# Tuning an antibody interface against ribonuclease P protein

The target is the ribonuclease P protein component from Pseudomonadota: MVISKKIYHSSYSSIFFDDDSPDLKLKIVVKKKDYSLAVQRNKIKRWIREIFNKNLLNNGYVVVVRSGFLETGFKNISSDFQTALDNFVKGR

The starting antibody Fv, numbered sequentially along each chain, is: VH: QVQLVESGGGVVQPGRSLRLSCAASGFTSNKNEAHWVRQAPGKGLEWVALISYDGSDKYYADSVKGRFTISRDNSKNTVYLQVNTLRAEDTALYYCARILFYVRDDEFWIDMYWGQGTLVTVSS VL: QSVLTQPPSVSAAPGQMVTISCSGSSSIIGRYVFSWYQHLPGTAPKLLIYDNDQRPSGIPDRFSGSKSGTSVTLGITGLQTGDEADYYCGTELVDKNIAVFGGGTKLTVL

Predicted complex (target, then binder):
């Protein structure tokens, strides 16, 4: 599907919002070539779900993960994502 | 086949205005982010402006802020650049580019399309 | 003085390998994600690499991208005469709402 709005774009991740799919649950894209171990990919998904749940956000969002995500650490990612999500939600 | 065609360039005197157009065909969705990128003679590529798919976000290079306005009409599949108060340094070939972002299953990719460019020459 | 610095030119023989660098401050290279573009004058630019190391559909795997430290790199193997072009790195500084290109590198295939 085509996704419409880029909210966040850094070396380790991007966040998009799709206005046409507000009923679709949060989608998290983690490529096996970037994280070959399933335990790593599940950990990444758990971190992202926690950040989005804290913000009461789910539907319409897509998170794309690149190499360097785990190395950045939960605290730094949570801070970066929070700033971008606050700006996007506030500007709507 | 996706095709982008720019138009509206020409030779104009400093201080004058032009409206550049980027007409699109072959897209199955209007969910494209559009950009204007220019190349002055003998120089590299310079980003000029962008507009989100719905027109809600518009951003400009510092060199053109206050003089250029990007807009779009999705019913015509067309993106515009109004170029006002033209200066000699605005002389360039102006390209339109459009980016689509795709997600399917565990995959993410982009497609990017460019037009052939429209030439703006500012001379006295 | 550009935010992103590229060598003005590089050259190599057909069949050889070349790399093109794109350098910047650690705060730029470490923070943002990069693209590479091929531009033959008289034609439209073409996206070669996005998100540091991803190839769009139709780009052969002899083109590759990588990022380390204070630079990003385009690699081209199996050089062909048709690879002779200008090459640009670029990035969006999303928190500043701008995009930038490097100064460009002319590749000559000898």
């Amino acid at each position: 599907m085509v996704i419409s709005k880029k909210i966040y774009h850094s070396s380790y991740s991007s966040i998009f919002f799709d206005d046409d799919s507000p009923d679709l649950k949060l989608k998290i894209v983690v490529k096996k070539k970037d994280y070959s171990l399933a335990v790593q990919r599940n950990k990444i998904k758990r971190w992202i779900r926690e950040i989005f749940n804290k913000n009461l956000l789910n539907n319409g969002y897509v998170v794309v993960v690149r190499s360097g995500f785990l190395e950045t650490g939960f605290k730094n990612i949570s801070s970066d994502f929070q700033t971008a999500l606050d700006n996007f939600v506030k500007g709507r | 086949q996706v095709q982008l065609v720019e138009s509206g360039g020409g030779v104009v005197q400093p201080g004058r205005s032009l409206r550049l157009s980027c007409a699109a065909s072959g897209f199955t969705s209007n969910k494209n982010e559009a950009h204007w990128v220019r190349q002055a003679p003998g120089k590299g590529l310079e980003w000029v402006a962008l507009i989100s798919y719905d027109g809600s976000d518009k951003y400009y290079a510092d060199s053109v802020k206050g003089r250029f306005t990007i807009s779009r009409d999705n019913s015509k599949n067309t993106v515009y650049l109004q170029v006002n108060t033209l200066r000699a340094e605005d002389t360039a070939l102006y390209y339109c580019a459009r980016i689509l972002f795709y997600v399917r299953d565990d995959e993410f990719w982009i497609d990017m399309y460019w037009g052939q460019g429209t030439l703006v020459t500012v001379s006295s | 003085q550009s935010v992103l610095t590229q060598p003005p030119s590089v050259s190599a023989a057909p069949g050889q390998m070349v790399t093109i660098s794109c350098s910047g401050s650690s705060s730029i290279i470490g923070r943002y994600v990069f693209s590479w573009y091929q531009h033959l004058p008289g034609t439209a630019p073409k996206l070669l690499i996005y998100d540091n190391d991803q190839r769009p559909s139709g780009i052969p795997d002899r083109f590759s991208g990588s990022k380390s430290g204070t630079s990003v790199t385009l690699g081209i193997t199996g050089l062909q005469t048709g690879d002779e072009a200008d090459y640009y790195c670029g990035t969006e500084l999303v928190d500043k709402n701008i995009a930038v290109f490097g100064g460009g590198t002319k590749l000559t295939v000898l």

Nothing here is measured: every structure and outcome is a computed prediction.

## Heavy CDR3 and the surrounding loops

The first variant is heavy F108M with light V33N, and it is predicted to bind far more loosely than the starting sequence. Originally, heavy F108 rests against target I3, F16 and V64, and light V33 against target H9, S11 and R66. The variant cannot be placed reliably on the target, so no new contacts explain the drop.

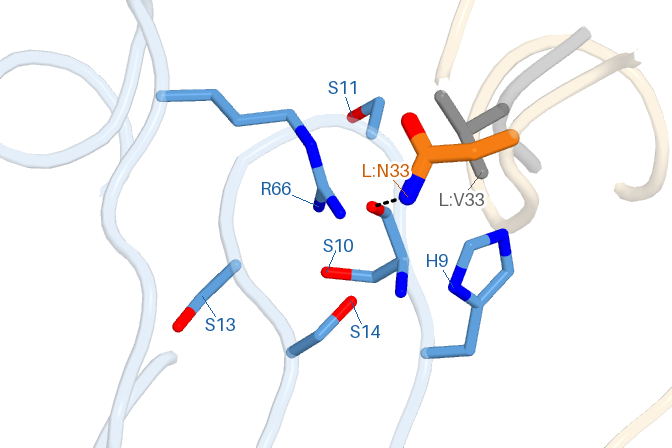
Light V33N near target H9, S11 and R66, with the old side chain gray, the new one orange and target residues blue. These views use one predicted model apiece and draw its polar contacts as dashes; the discussion ignores those that don't recur across predictions.

As for heavy F101Y/Y102N/F108Y, the modelled antibody ends up binding better. Heavy Y101 keeps its backbone pairing with target I3 and adds packing and a hydrogen bond to target K6, plausibly thanks to its hydroxyl. Heavy N102 largely releases target V2, which heavy L100 picks up, and heavy Y108 loses target I3. All three mutations enter the parent sequence, the design on which the next variant is built.

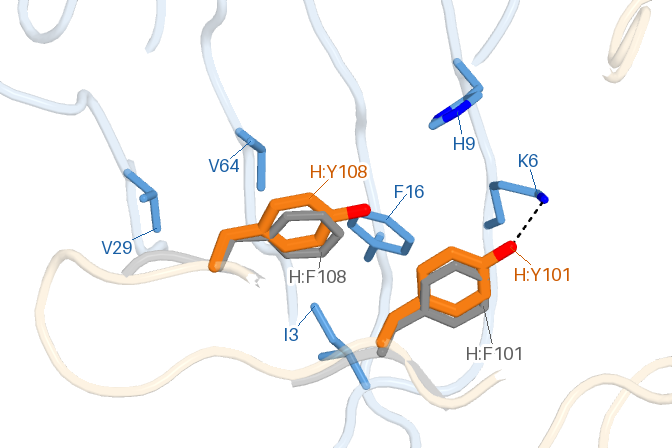
Heavy F101Y/F108Y among target I3, K6, F16 and V64.

With heavy K31V/D105Y and light D51S, predicted binding ranks below the parent sequence. Heavy K31's salt bridges to target D18 and D20 disappear, as does light D51's to target R66. Heavy Y105 also loses the backbone hydrogen bond to target K27. Giving up matched charges is a likely cost.

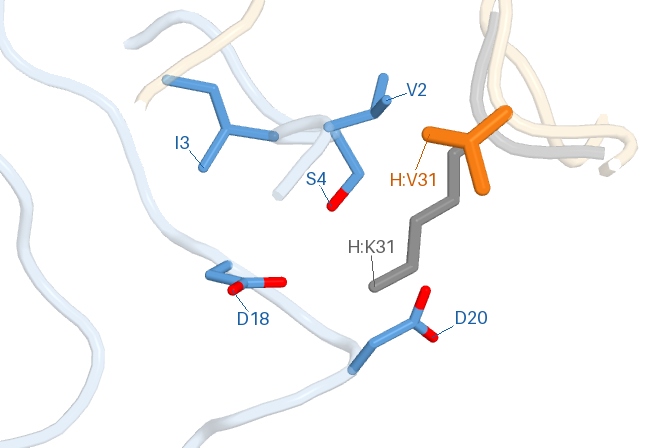
Heavy K31V beside target V2, S4, D18 and D20.

Heavy N102Y with light Q54N is computed to be about level with the parent sequence, which stays. The restored tyrosine lies against target V2 again, while the shorter light N54 loses the hydrogen bond to target K31. The effects may cancel, or both may be small.

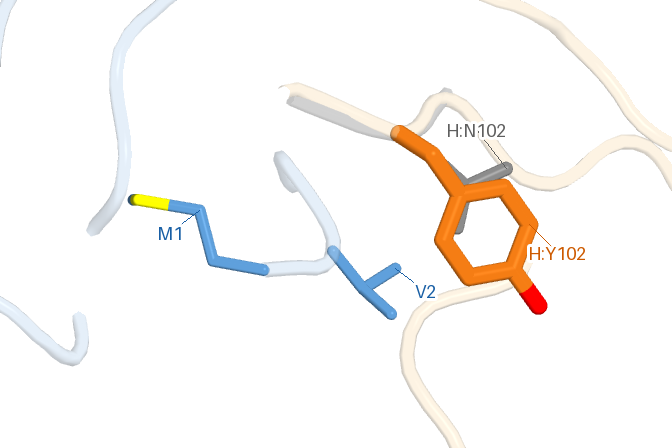
Heavy N102Y next to target M1 and V2.

For heavy Y108F with light Q54E, expected binding ends up about as before. Heavy F108 still covers target F16 and V64 and adds a backbone hydrogen bond to target K31. Light E54 trades a hydrogen bond for salt bridges to target K31 and K33, but nearby target D34 may repel it. Neither mutation is kept.

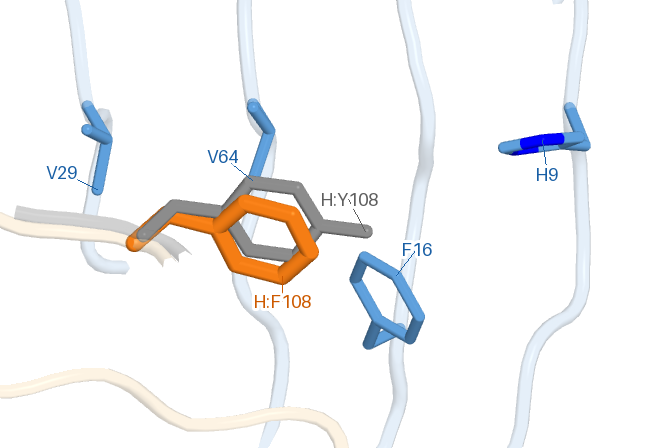
Heavy Y108F near target F16, V29 and V64.

With heavy Y101I and light V33N, the antibody is predicted to rank below the parent sequence. Isoleucine preserves the backbone pairing with target I3 but loses the hydrogen bond to target K6. Light N33 gains hydrogen bonds to target H9 and the S10 backbone, so extra polar contacts alone do not guarantee an improvement.

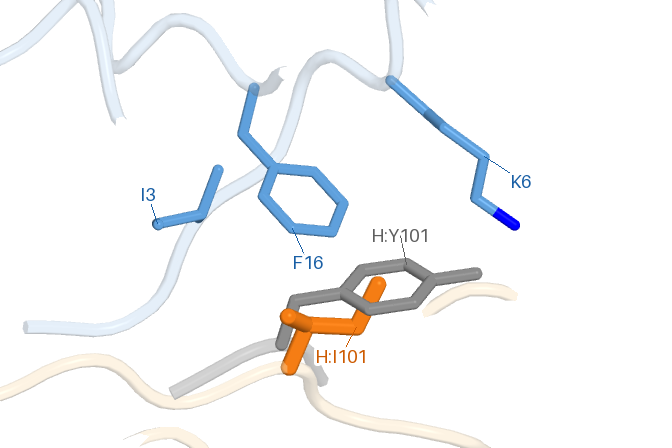
Heavy Y101I beside target I3, K6 and F16.

## The light chain loops and their heavy chain neighbors

Next is heavy G105D's counterpart in the other direction, heavy D105G, with light V33P/V94F: predicted tighter than the parent sequence. Light V94 touched target K6 and H9, and the larger phenylalanine also reaches I7 and Y8. Light P33 keeps target H9 and exchanges S11 and R66 for S10, while heavy G105 retains the backbone bond to target K27. Broader packing may outweigh the salt bridges lost from heavy E33 and D54 to target K6 and K5. All three mutations carry forward.

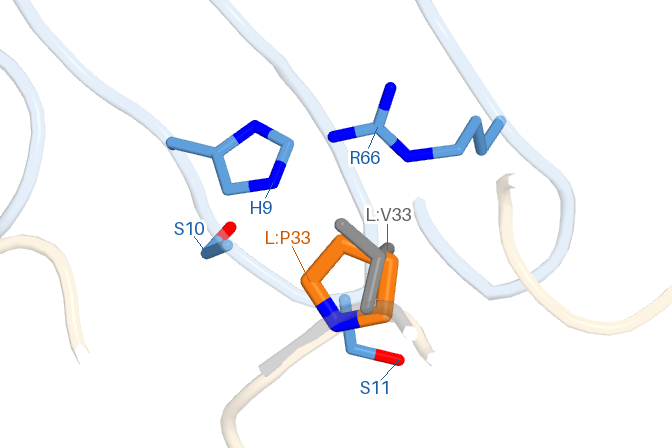
Light V33P near target H9, S10, S11 and R66.

As for heavy N102Y/D106N, modelled binding ends up much the same. Heavy Y102 regains target V2, and heavy position 106 goes from glancing contact to a hydrogen bond with the target V30 backbone. Neither addition brings an evident benefit, and the parent sequence stands.

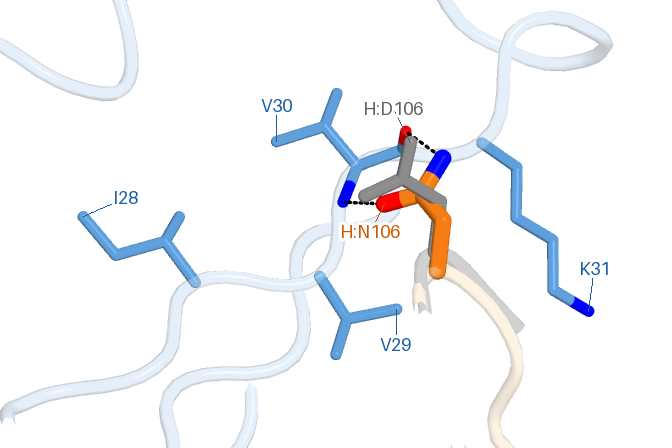
Heavy D106N alongside target I28, V29, V30 and K31.

With heavy K31L/Y53S and light P33Q, predicted binding falls far below the parent sequence. Leucine keeps heavy K31's packing but cannot form its salt bridges to target D18 and D20. Heavy S53 hydrogen bonds to the target S4 backbone instead of D19. Light Q33 reaches more of the target, and salt bridges return elsewhere, so weaker engagement of the acidic patch is a plausible cause.

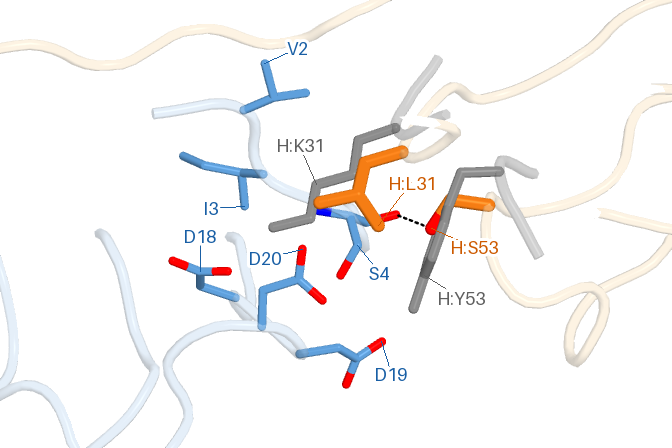
Heavy K31L/Y53S near target S4, D18, D19 and D20.

Heavy Y108R with light G30Q is expected to be looser than the parent sequence. Arginine gives up the ring's contact with target F16 and brings a positive charge close to target R66. Light position 30 only grazes target S11 either way, making the arginine the likelier culprit.

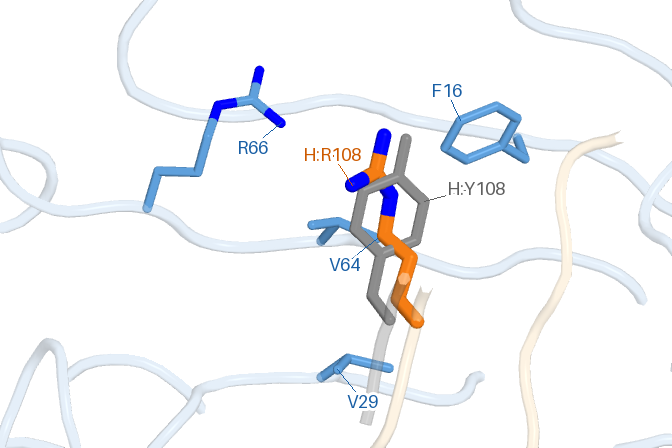
Heavy Y108R among target F16, V64 and R66.

For light Q54E/I98R, the computed result is better binding, and both mutations join the parent sequence. Light E54 replaces a hydrogen bond with salt bridges to target K31 and K33, and light D53 now pairs with target K33 too. Light position 98 makes no lasting contact before or after. Charge matching is a tempting explanation, but Q54E brought no gain in its earlier pairing, so the credit is unresolved.

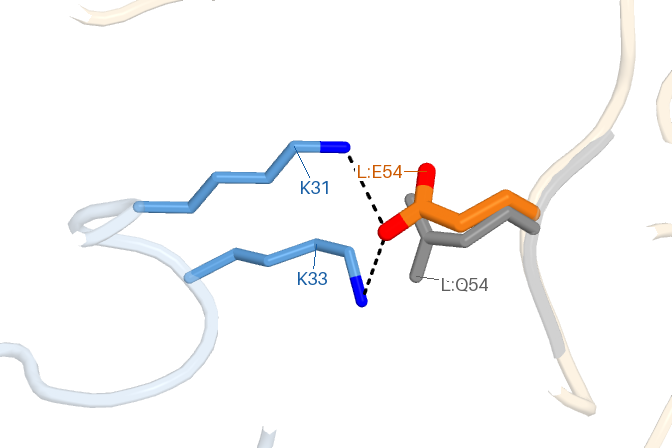
Light Q54E facing target K31 and K33.

With heavy Y101R and light F94L, the variant ranks below the parent sequence in predicted binding. Where tyrosine hydrogen bonded to target K6, arginine presents a like charge. Light L94 loses target I7, and several salt bridges rearrange, so repulsion and reduced packing may both contribute.

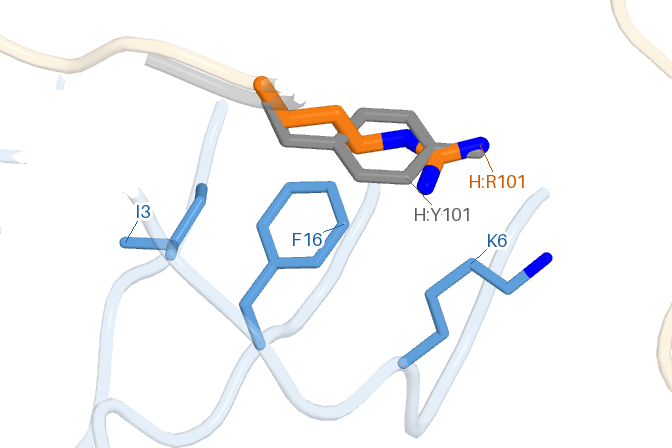
Heavy Y101R beside target I3, K6 and F16.

Heavy G105D with light F94L is modelled as looser than the parent sequence. Heavy D105 keeps the backbone bond to target K27, and light L94 touches the same target stretch as phenylalanine, K6 to H9. These contacts do not explain the decline, though both variants carrying light F94L fare worse.

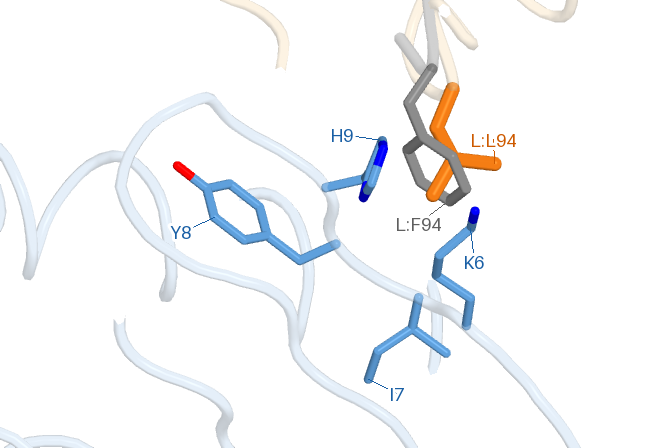
Light F94L along target K6, I7, Y8 and H9.

## The target's N-terminus and sheet face

As for heavy K31H/V103Q with light R31L, predicted binding ends up about as before, and the parent sequence stays. Heavy H31 replaces lysine's salt bridges with hydrogen bonds to target D20 and the V2 backbone, suggesting that a polar substitute can serve here. Heavy Q103 loses target V29 but keeps its backbone pairing with target M1, and light L31 keeps its own with target S11.

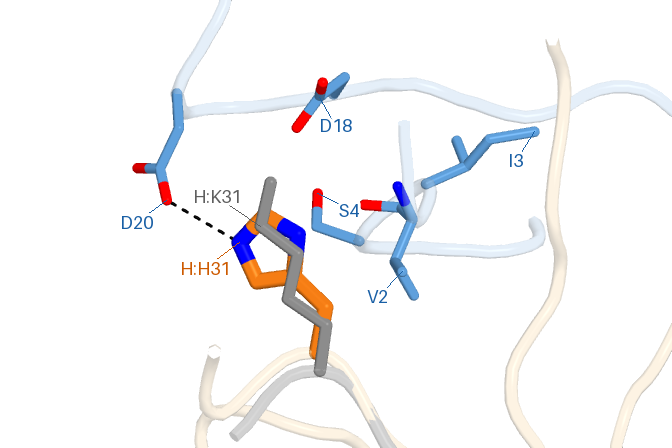
Heavy K31H near target V2, S4, D18 and D20.

With heavy R104E/E107D/Y108F, the antibody is expected to rank alongside the parent sequence. Heavy position 104 has no stable target contact and 107 only brushes target V29, which may explain their tolerance. Heavy F108 holds target F16 and V64 and adds I3. None of the mutations is kept.

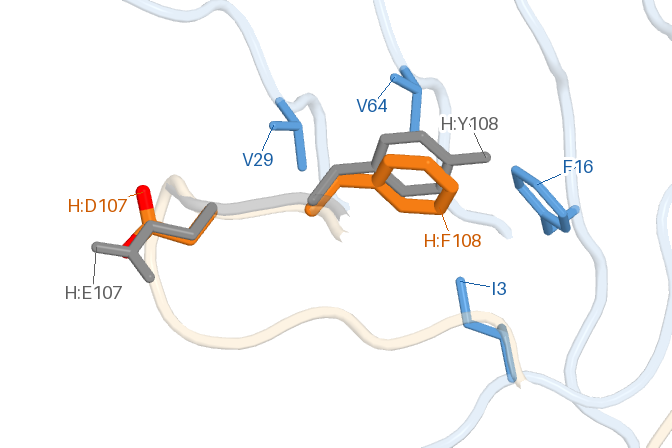
Heavy E107D/Y108F near target I3, F16, V29 and V64.

Heavy V103A with light D51N is predicted to be looser than the parent sequence. Alanine keeps the backbone pairing with target M1 but no longer reaches target K27 and V29. Light N51 still lies against target R66, without the salt bridge. Either loss could account for the result.

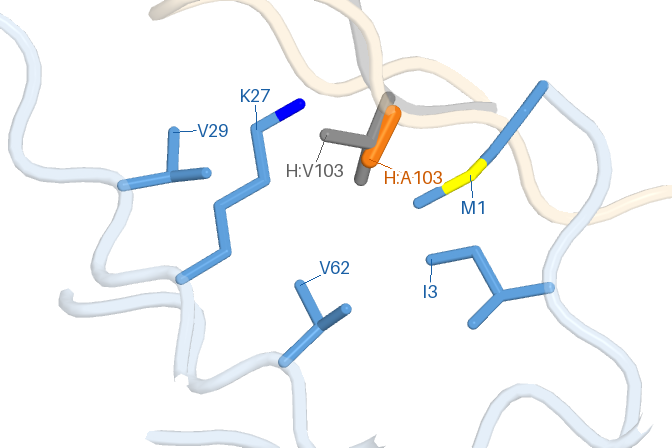
Heavy V103A among target M1, I3, K27 and V29.

For heavy E107D/Y108F with light N52D, modelled binding ends up about the same, leaving the parent sequence in place. Heavy F108 again adds target I3, heavy D107 skims target V29, and light position 52 has no persistent partner. The hydroxyl of heavy Y108 appears dispensable.

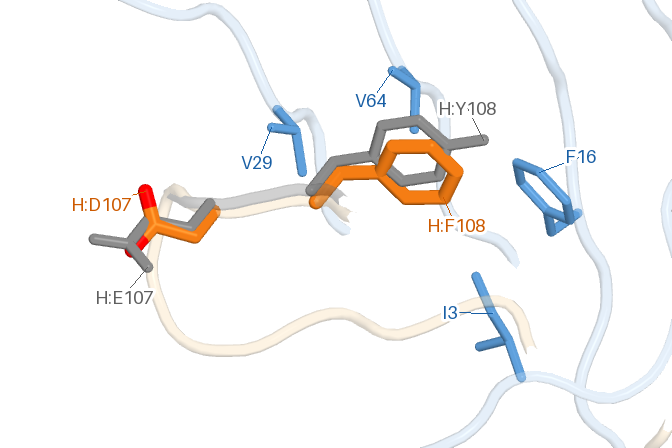
Heavy E107D/Y108F beside target I3, F16, V29 and V64.

With heavy Y101R/G105P/D106P, predicted binding ranks far below the parent sequence. Heavy R101 sits near the positive target K6 and loses the backbone pairing with target I3. Heavy P105 touches target K27 without the former hydrogen bond, and heavy P106 makes no steady contact. Since the earlier Y101R variant kept the I3 pairing, the adjacent prolines may be distorting the loop.

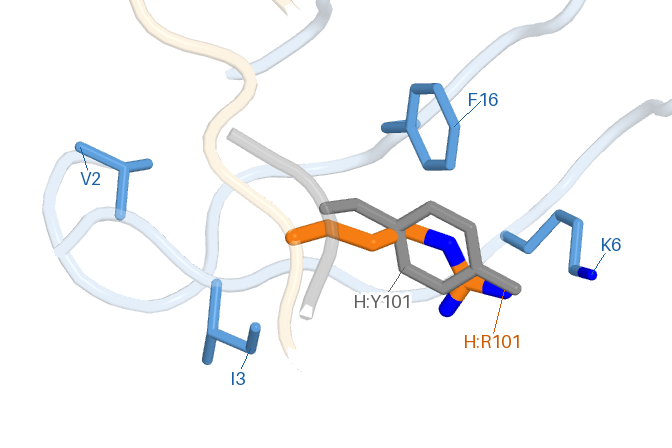
Heavy Y101R near target V2, I3, K6 and F16.

## The whole interface

The best design carries heavy F101Y/Y102N/D105G/F108Y and light V33P/Q54E/V94F/I98R, and is predicted to bind far better than the start, with a confidently modelled interface. Its sequence is: VH: QVQLVESGGGVVQPGRSLRLSCAASGFTSNKNEAHWVRQAPGKGLEWVALISYDGSDKYYADSVKGRFTISRDNSKNTVYLQVNTLRAEDTALYYCARILYNVRGDEYWIDMYWGQGTLVTVSS VL: QSVLTQPPSVSAAPGQMVTISCSGSSSIIGRYPFSWYQHLPGTAPKLLIYDNDERPSGIPDRFSGSKSGTSVTLGITGLQTGDEADYYCGTELFDKNRAVFGGGTKLTVL

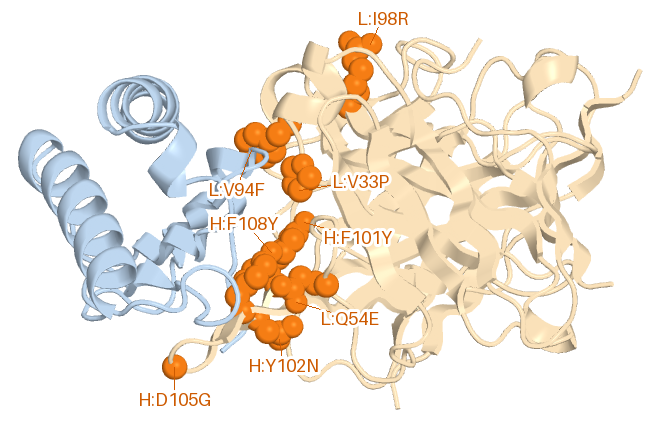
The final complex, with the target pale blue, the antibody pale orange and side chains that differ from the start as orange spheres.

The predictions favor a heavy CDR3 that pairs its backbone with target M1 and I3 and covers the hydrophobic sheet face. That means tyrosine at heavy 101, phenylalanine or tyrosine at heavy 108, a side chain larger than alanine at heavy 103, and glycine at heavy 105. Along target K6 to S10, they favor phenylalanine at light 94 together with proline at light 33.

Around this core, they favor complementary polar groups: lysine, or perhaps histidine, at heavy 31 by target D18 and D20, aspartate at light 51 for target R66, and possibly glutamate at light 54 for target K31 and K33.

They disfavor arginine at heavy 101 or 108, aliphatic residues at heavy 31, a neutral residue at light 51, and paired prolines at heavy 105 and 106. Every variant combines mutations, so each of these preferences is an inference.